Side-chain swaps in a minibinder against a Burkholderiales DUF4422 domain-containing protein

Target sequence: MSETASPSLKIYQTFHKDFYRNTGCEWIVPVGVNGYDAPGLQRDCEGENIAELNPYYNELTAYYWAWKNSEADIVGFYHYRRYLNFLIDETWKDRLIVATPAEARIVEYLTHAAQCERARRMLNVCDVVLPRTLPAPRSIEDHYLGHHHREPWDAFLTALESAYPEHRAHLDLFRLTGVGPICNIFVMRRPLFDEYCAELFPIIDPIFKQIGPRYDAHGNRFPGFLAERFLAFWVHIRRLRTLEVPLIQLT

Starting minibinder, 67 residues: MVTIDRRFLVEDLLTPEQIERLKKIGAKGLAKELFKNYKASGVVDAKVIEWPSGDKILEVTQEFSDN

Computed backbone of the complex, before any changes:
């Protein structure tokens, strides 16, 4: 195997509203979702896309866009105010930091080219970089049902049983795990991300088609809520080599 | 039984005091202390892996009971 040039890495950071960002950062690409558009954003409605589903799919329209259109060797996704910390600088090692955008030093730190280089090196030895798991006093199922509607969850479990019958025992125990929430934030090599999307959307799309938007605006975003849990399940049944790094949240 | 493996950079996860404790009681002992309060999961193994870069990774294996 040749020792080629460093793989390209792009993080697609989803924005559904205005928020501070480093407009000079080349490896973090801002993406407007849920109808949001502003100067300098990548638009999820270009190329092959599902942008019409923005009100329901939120960050999943960015996943679909990247799946069909990204040429990066490594892809990742951030939320508008949530970043991963790939460096070992002791100042920002906390799993969750609440900081204001006016603290330009922290955004400069999180968007520094060294972060990108460290992430590339991590993907040489792991399959996926994830935010560190928060302590979870409840199972994944109890956590979901404590915040979200049951009907999409029951449909989700049925869909997983149908799609992954050989993993029924894993599904049963997965529902009981307290391995904390997995955000829709991750970094993967693109071929693995392509596989993830190829399995994710056939699970989510039929559920949304069957249930449709029947809740309030927040409740209708269950495709994204389910996808968050699908990632955790999928990483588990694929036995992916994970690496968990600090999650930094700005206020 | 179902197991999961979790991986952390040692320098991100552990304080200097915990790094010294790692040397004293080993990776499995330290991981059991760090994760003892997680519901329905128990540490069954842990080890330190060194990446080619020289970075040290704590790898923790957790098992869920099927009760």
């Amino acid at each position: 195997m040749s020792e080629t040039a460093s793989p390209s890495l792009k993080i697609y950071q989803t924005f559904h509203k205005d928020f501070y960002r480093n407009t000079g950062c080349e490896w973090i690409v801002p993406v407007g979702v849920n109808g949001y558009d502003a100067p300098g954003l990548q638009r999820d409605c270009e190329g092959e896309n599902i942008a019409e589903l923005n009100p329901y799919y939120n960050e999943l329209t960015a996943y679909y866009w990247a799946w069909k259109n990204s040429e990066a060797d490594i892809v990742g996704f951030y939320h508008y105010r949530r970043y991963l910390n790939f460096l070992i600088d002791e100042t920002w090692k906390d799993r969750l930091i609440v900081a204001t955008p006016a603290e330009a030093r922290i955004v400069e730190y999180l968007t520094h080219a060294a972060q990108c280089e460290r992430a590339r090196r991590m993907l040489n030895v792991c399959d996926v970089v994830l935010p560190r798991t928060l302590p979870a006093p409840r199972s994944i199922e109890d956590h979901y049902l404590g915040h979200h509607h049951r009907e999409p969850w029951d449909a989700f479990l049925t869909a997983l049983e149908s799609a992954y019958p050989e993993h029924r025992a894993h599904l049963d125990l997965f529902r009981l795990t307290g391995v904390g929430p997995i955000c829709n934030i991750f970094v993967m090599r693109r071929p693995l991300f392509d596989e993830y999307c190829a399995e994710l959307f056939p699970i989510i799309d039929p559920i949304f088609k069957q249930i449709g938007p029947r809740y309030d605006a927040h409740g209708n975003r269950f495709p994204g809520f389910l996808a968050e849990r699908f990632l955790a399940f999928w990483v588990h049944i694929r036995r992916l080599r994970t690496l968990e790094v600090p999650l930094i949240q700005l206020t | 039984m179902v197991t999961i493996d979790r991986r952390f950079l040692v320098e991100d996860l552990l304080t200097p005091e915990q790094i010294e404790r790692l040397k004293k009681i080993g990776a499995k002992g330290l991981a059991k202390e760090l994760f003892k309060n997680y519901k329905a999961s128990g540490v069954v193994d842990a080890k330190v892996i060194e990446w080619p870069s020289g970075d040290k990774i704590l790898e923790v294996t957790q098992e869920f009971s099927d009760n």

The site centred on a target strand running from Thr242 to Glu244, which met the binder's first strand. Around it lay a target loop carrying Arg132, a helix bearing Arg118, Met122 and Val125, and a helix and loop spanning His170 to Val179. All structures and outcomes were computed predictions, and none was measured. Each design was compared with the baseline, the best design up to that point.

The first design swapped binder Arg7 to Gln. In the first strand, the arginine lay against target Arg241, Thr242 and Leu243 and hydrogen-bonded to the target backbone. The change hurt predicted binding. The variant could not be placed reliably, perhaps because glutamine was too short to cover the same stretch.

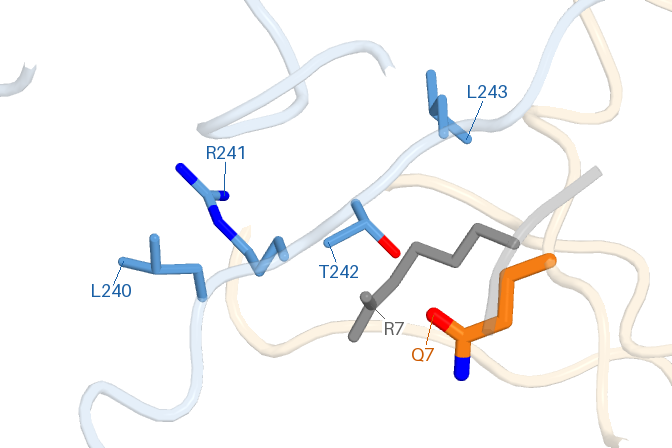
Binder Arg7 (gray) to Gln (orange), with target Arg241, Thr242 and Leu243 in blue. Each close-up shows one of several predicted models, with close polar atoms joined by dashes; the text counts only contacts that most of the models share.

The next design paired Arg7 to Gln with Val2 to Trp, replacing a first-strand valine that touched target His170, Leu173 and His236. With both swaps, modelled binding got worse. No dependable pose emerged, so tryptophan did not rescue the glutamine, although its own effect was not isolated.

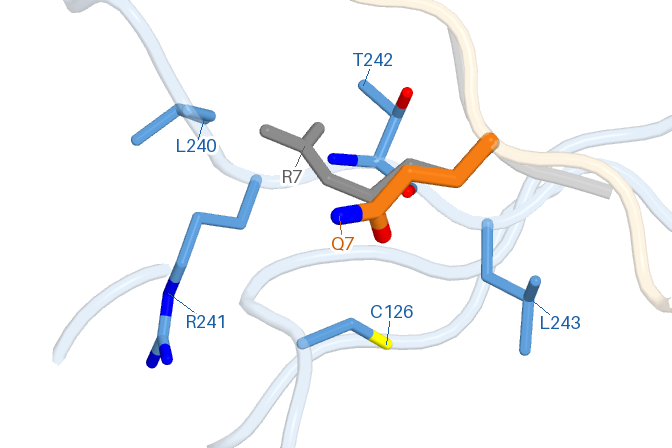
Binder Arg7 to Gln, overlaid on the baseline pose, with target Arg241, Thr242 and Leu243.

Binder Phe8 to Tyr and Leu13 to Val came together. Both original residues rested on target Arg132, Phe8 from the first strand and Leu13 from the following loop, and Phe8 also met target Glu244. Carrying these swaps, the binder formed a weaker predicted interaction than the baseline. Its position was uncertain, and either the added hydroxyl or the shorter side chain may have disturbed packing around the arginine.

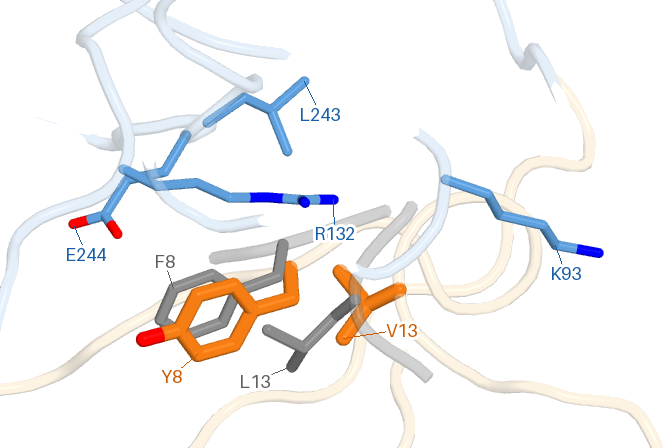
Binder Phe8 to Tyr and Leu13 to Val, with target Lys93, Arg132 and Glu244.

Another design changed two binder loop residues, Asp12 to Asn and Ala40 to His. Asp12 touched target Pro246 and hydrogen-bonded through its backbone to target Arg132, while Ala40 only grazed target Leu176. The pair hurt computed binding and left no trustworthy contacts. Loss of negative charge near the arginine was one possible cause.

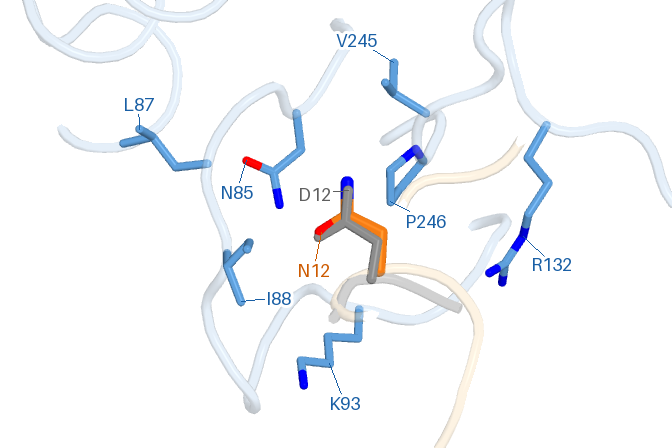
Binder Asp12 to Asn, with target Lys93, Arg132 and Pro246.

Val2 to Ala and Ile4 to Met altered two first-strand binder residues that both leaned on target His236. Here, predicted binding got worse. The binder had no well-defined placement, possibly because both swaps removed beta-branched side chains, which generally favor a strand.

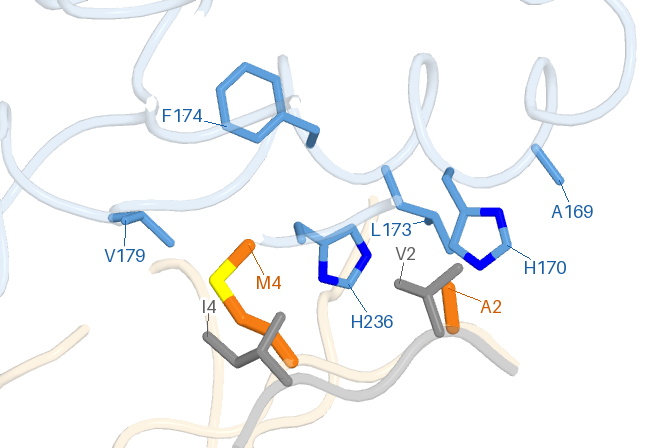
Binder Val2 to Ala and Ile4 to Met, with target His170, Leu173 and His236.

Binder Asp12 to Trp was then tested alone, at the contact with target Arg132 and Pro246. With tryptophan, the modelled interaction was weaker than that of the baseline. No reliable complex was obtained, and the large neutral ring may have been a poor substitute for a small acid.

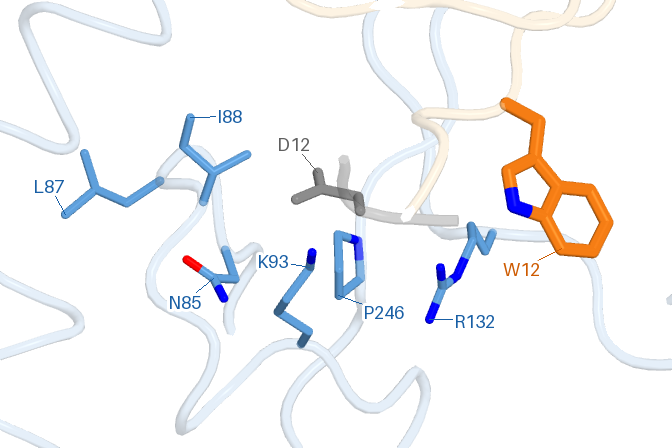
Binder Asp12 to Trp, overlaid on the baseline pose, with target Ile88, Arg132 and Pro246.

A further swap at that loop position was Asp12 to Leu. This change hurt predicted binding, and the pose was unresolved. Since leucine and asparagine are close to aspartate in size, lost charge near target Arg132 and Lys93 seemed a likelier common explanation than bulk.

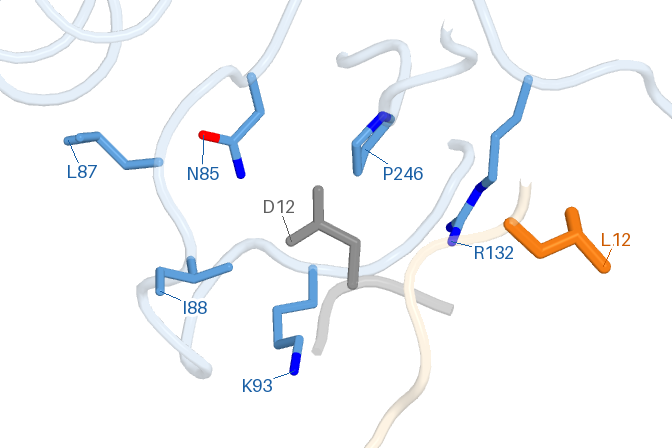
Binder Asp12 to Leu, overlaid on the baseline pose, with target Lys93, Arg132 and Pro246.

Asp66 to Lys reversed the charge of a loop residue near the binder's C terminus that had no lasting contact with the target. Computed binding got far better. Lys66 formed a salt bridge with target Asp172 and lay against target Leu176, which binder Ala40 now also met more fully. Lysine probably suited this helix by offering a positive tip to the acid and a hydrocarbon stem to the leucine. This design became the baseline.

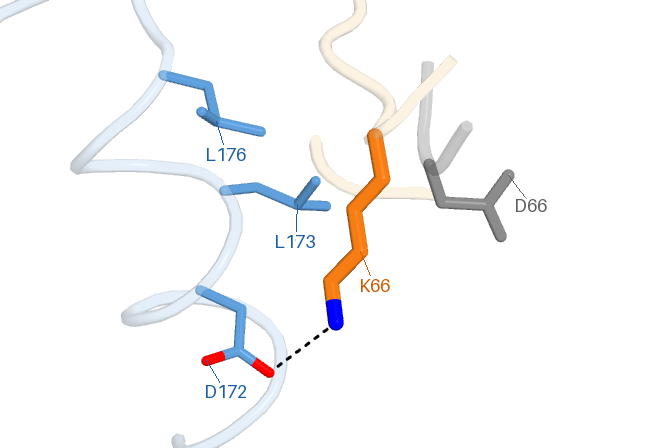
Binder Asp66 to Lys, with target Asp172, Leu173 and Leu176.

On that background, Val2 to Lys was combined with Arg6 to Tyr. Binder Val2 touched target His170 and Leu173, while Arg6, in the same strand, made a salt bridge to target Glu244, a hydrogen bond to Thr133 and a contact with Val179. The resulting interaction was predicted to be far weaker than the baseline's, with no credible pose. The lost salt bridge, a charge placed beside leucine, or both could have been responsible.

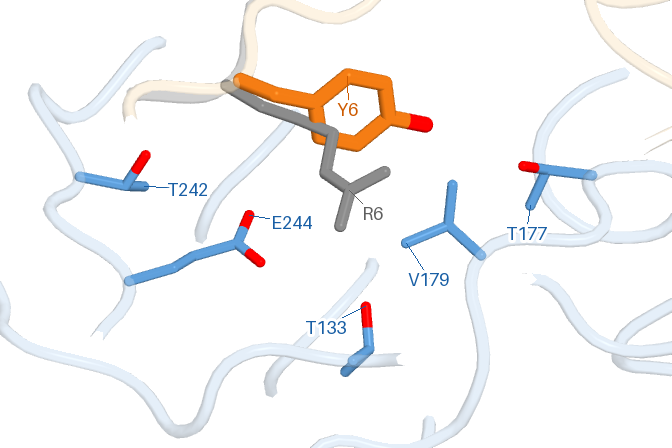
Binder Arg6 to Tyr, overlaid on the baseline pose, with target Thr133, Val179 and Glu244.

Ser41 to Leu, in the binder's second strand, and Ser53 to Asp, in a loop, replaced serines that did not consistently reach the target. The swaps helped modelled binding. Leu41 settled against target Thr177 and Val179, whereas Asp53 only brushed target Arg121. Added nonpolar packing was a plausible reason, but neither swap was tested alone. Both entered the baseline.

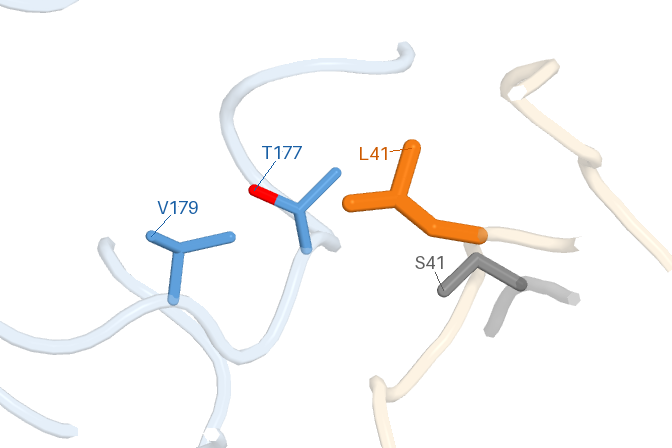
Binder Ser41 to Leu, with target Thr177 and Val179.

The following design carried binder Arg7 to Asn, at the contact with target Arg241 to Leu243, and Leu13 to Arg, at the contact with target Arg132. Predicted binding got far worse, and the binder's location became unclear. Asparagine may have lacked the reach of Arg7, and the new arginine may have been repelled by target Arg132.

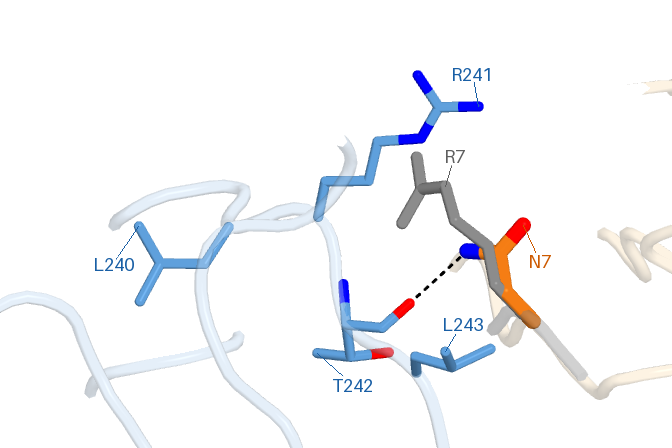
Binder Arg7 to Asn, with target Arg241, Thr242 and Leu243.

Tyr38 to Asp and Ala40 to His changed one binder loop. The tyrosine hydrogen-bonded to the backbone of target Thr133 and covered target Leu134, Pro135 and Val179, while the alanine skimmed target Leu176 and Thr177. Carrying both swaps, the binder formed a stronger computed interaction than the baseline. His40 rested on target Leu176, Asp38 made no persistent contact, and binder Ile4 and Arg6 gained contacts with target Leu173 and Val179, respectively. The contacts did not explain why the tyrosine could be spared, and His40 had earlier appeared in a poorer design, so neither swap could take sole credit. Both were carried forward.

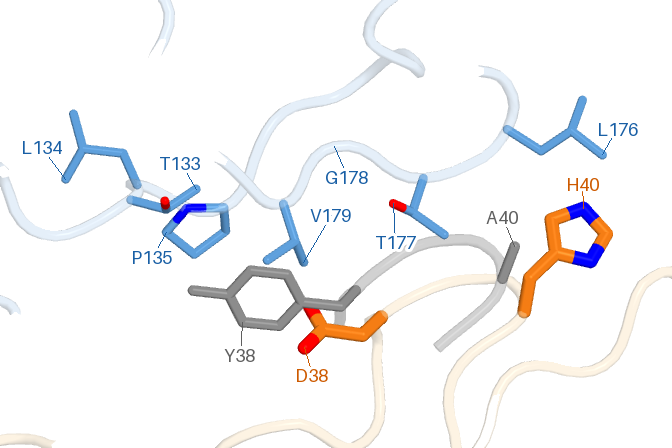
Binder Tyr38 to Asp and Ala40 to His, with target Thr133, Pro135, Leu176 and Val179.

Binder Arg7, still lying along target Arg241 to Leu243, was next swapped to Glu. The change greatly hurt predicted binding and gave no dependable pose. All three replacements tried here were shorter and lacked positive charge, so either property might have mattered, and glutamate may also have been repelled by target Arg241.

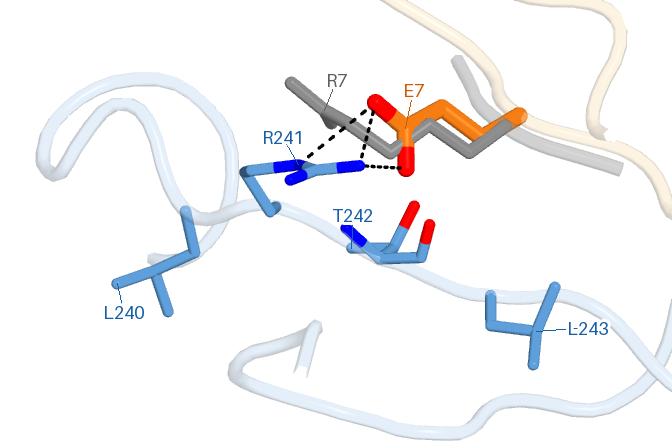
Binder Arg7 to Glu, with target Arg241, Thr242 and Leu243.

Asp12 to Glu and Leu41 to Met lengthened two binder side chains, the first beside target Arg132 and Pro246 and the second on target Thr177 and Val179. With this pair, modelled binding got worse. Glu12 gained a salt bridge to target Arg132 and touched target Ile88, Met41 additionally reached target Leu173, and binder Asp38 met target Pro135. However, the backbone hydrogen bond to target Arg132 disappeared, as did the contact between binder Ile4 and target Leu173. Those losses may have outweighed the additions.

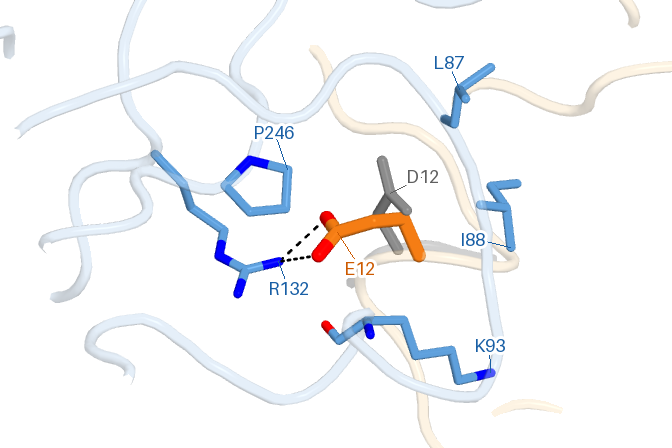
Binder Asp12 to Glu, with target Ile88, Arg132 and Pro246.

Phe8 to Met and Asp12 to Tyr replaced two binder partners of target Arg132, which also touched target Glu244 and Pro246, respectively. The binder's predicted interaction was far weaker than the baseline's. No new contacts could be assigned with confidence, but removing both an aromatic ring and an acid plausibly left the target arginine poorly complemented.

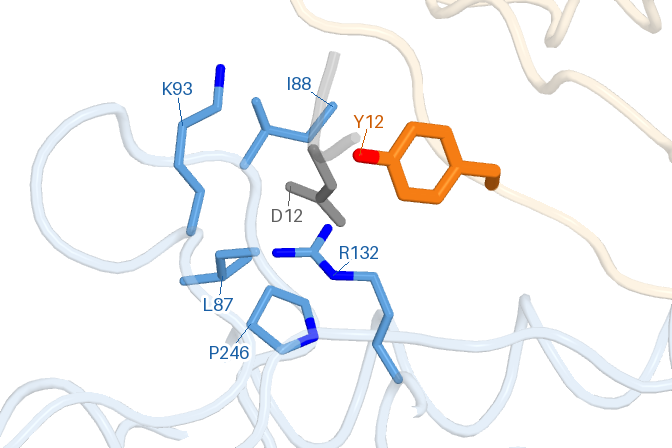
Binder Asp12 to Tyr, overlaid on the baseline pose, with target Lys93, Arg132 and Pro246.

Arg6 to Lys kept the charge of the binder residue that paired with target Glu244 and touched target Val179. The swap greatly hurt computed binding, leaving the arrangement of the complex uncertain. Together with the earlier tyrosine variant, this suggested that the site favored arginine's reach and broad hydrogen-bonding group, and that charge alone was insufficient.

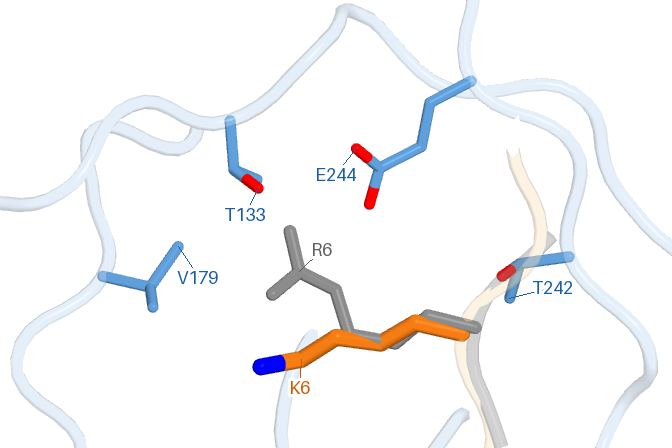
Binder Arg6 to Lys, with target Thr133, Val179 and Glu244.

The best design overall carried Tyr38 to Asp, Ala40 to His, Ser41 to Leu, Ser53 to Asp and Asp66 to Lys. It ranked far above the start in predicted binding, and its interface was modelled with confidence.

Final sequence: MVTIDRRFLVEDLLTPEQIERLKKIGAKGLAKELFKNDKHLGVVDAKVIEWPDGDKILEVTQEFSKN

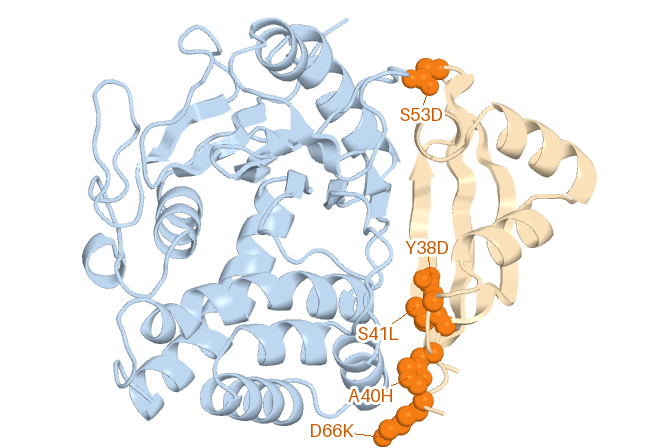
The final complex, with the target pale blue, the binder pale orange and side chains that differ from the start as orange spheres.

Against this target, the predictions favored arginine at binder positions 6 and 7, the first pairing with target Glu244 and the second lying along target Arg241 to Leu243. Around target Arg132 they favored a short acid at binder position 12 and, on the evidence of paired swaps, aromatic Phe8 and nonpolar Leu13. Paired swaps likewise supported keeping the branched Val2 and Ile4. Binder Trp51, Asp55 and Phe64 also contributed contacts but were never varied.

The clearest predicted gain came from lysine at binder position 66, facing target Asp172. Further gains accompanied binder His40 and Leu41 against target Leu176, Thr177 and Val179, although each arrived with a second swap. The predictions argued against replacing either arginine, even with lysine at position 6, and against neutral or bulky residues at position 12.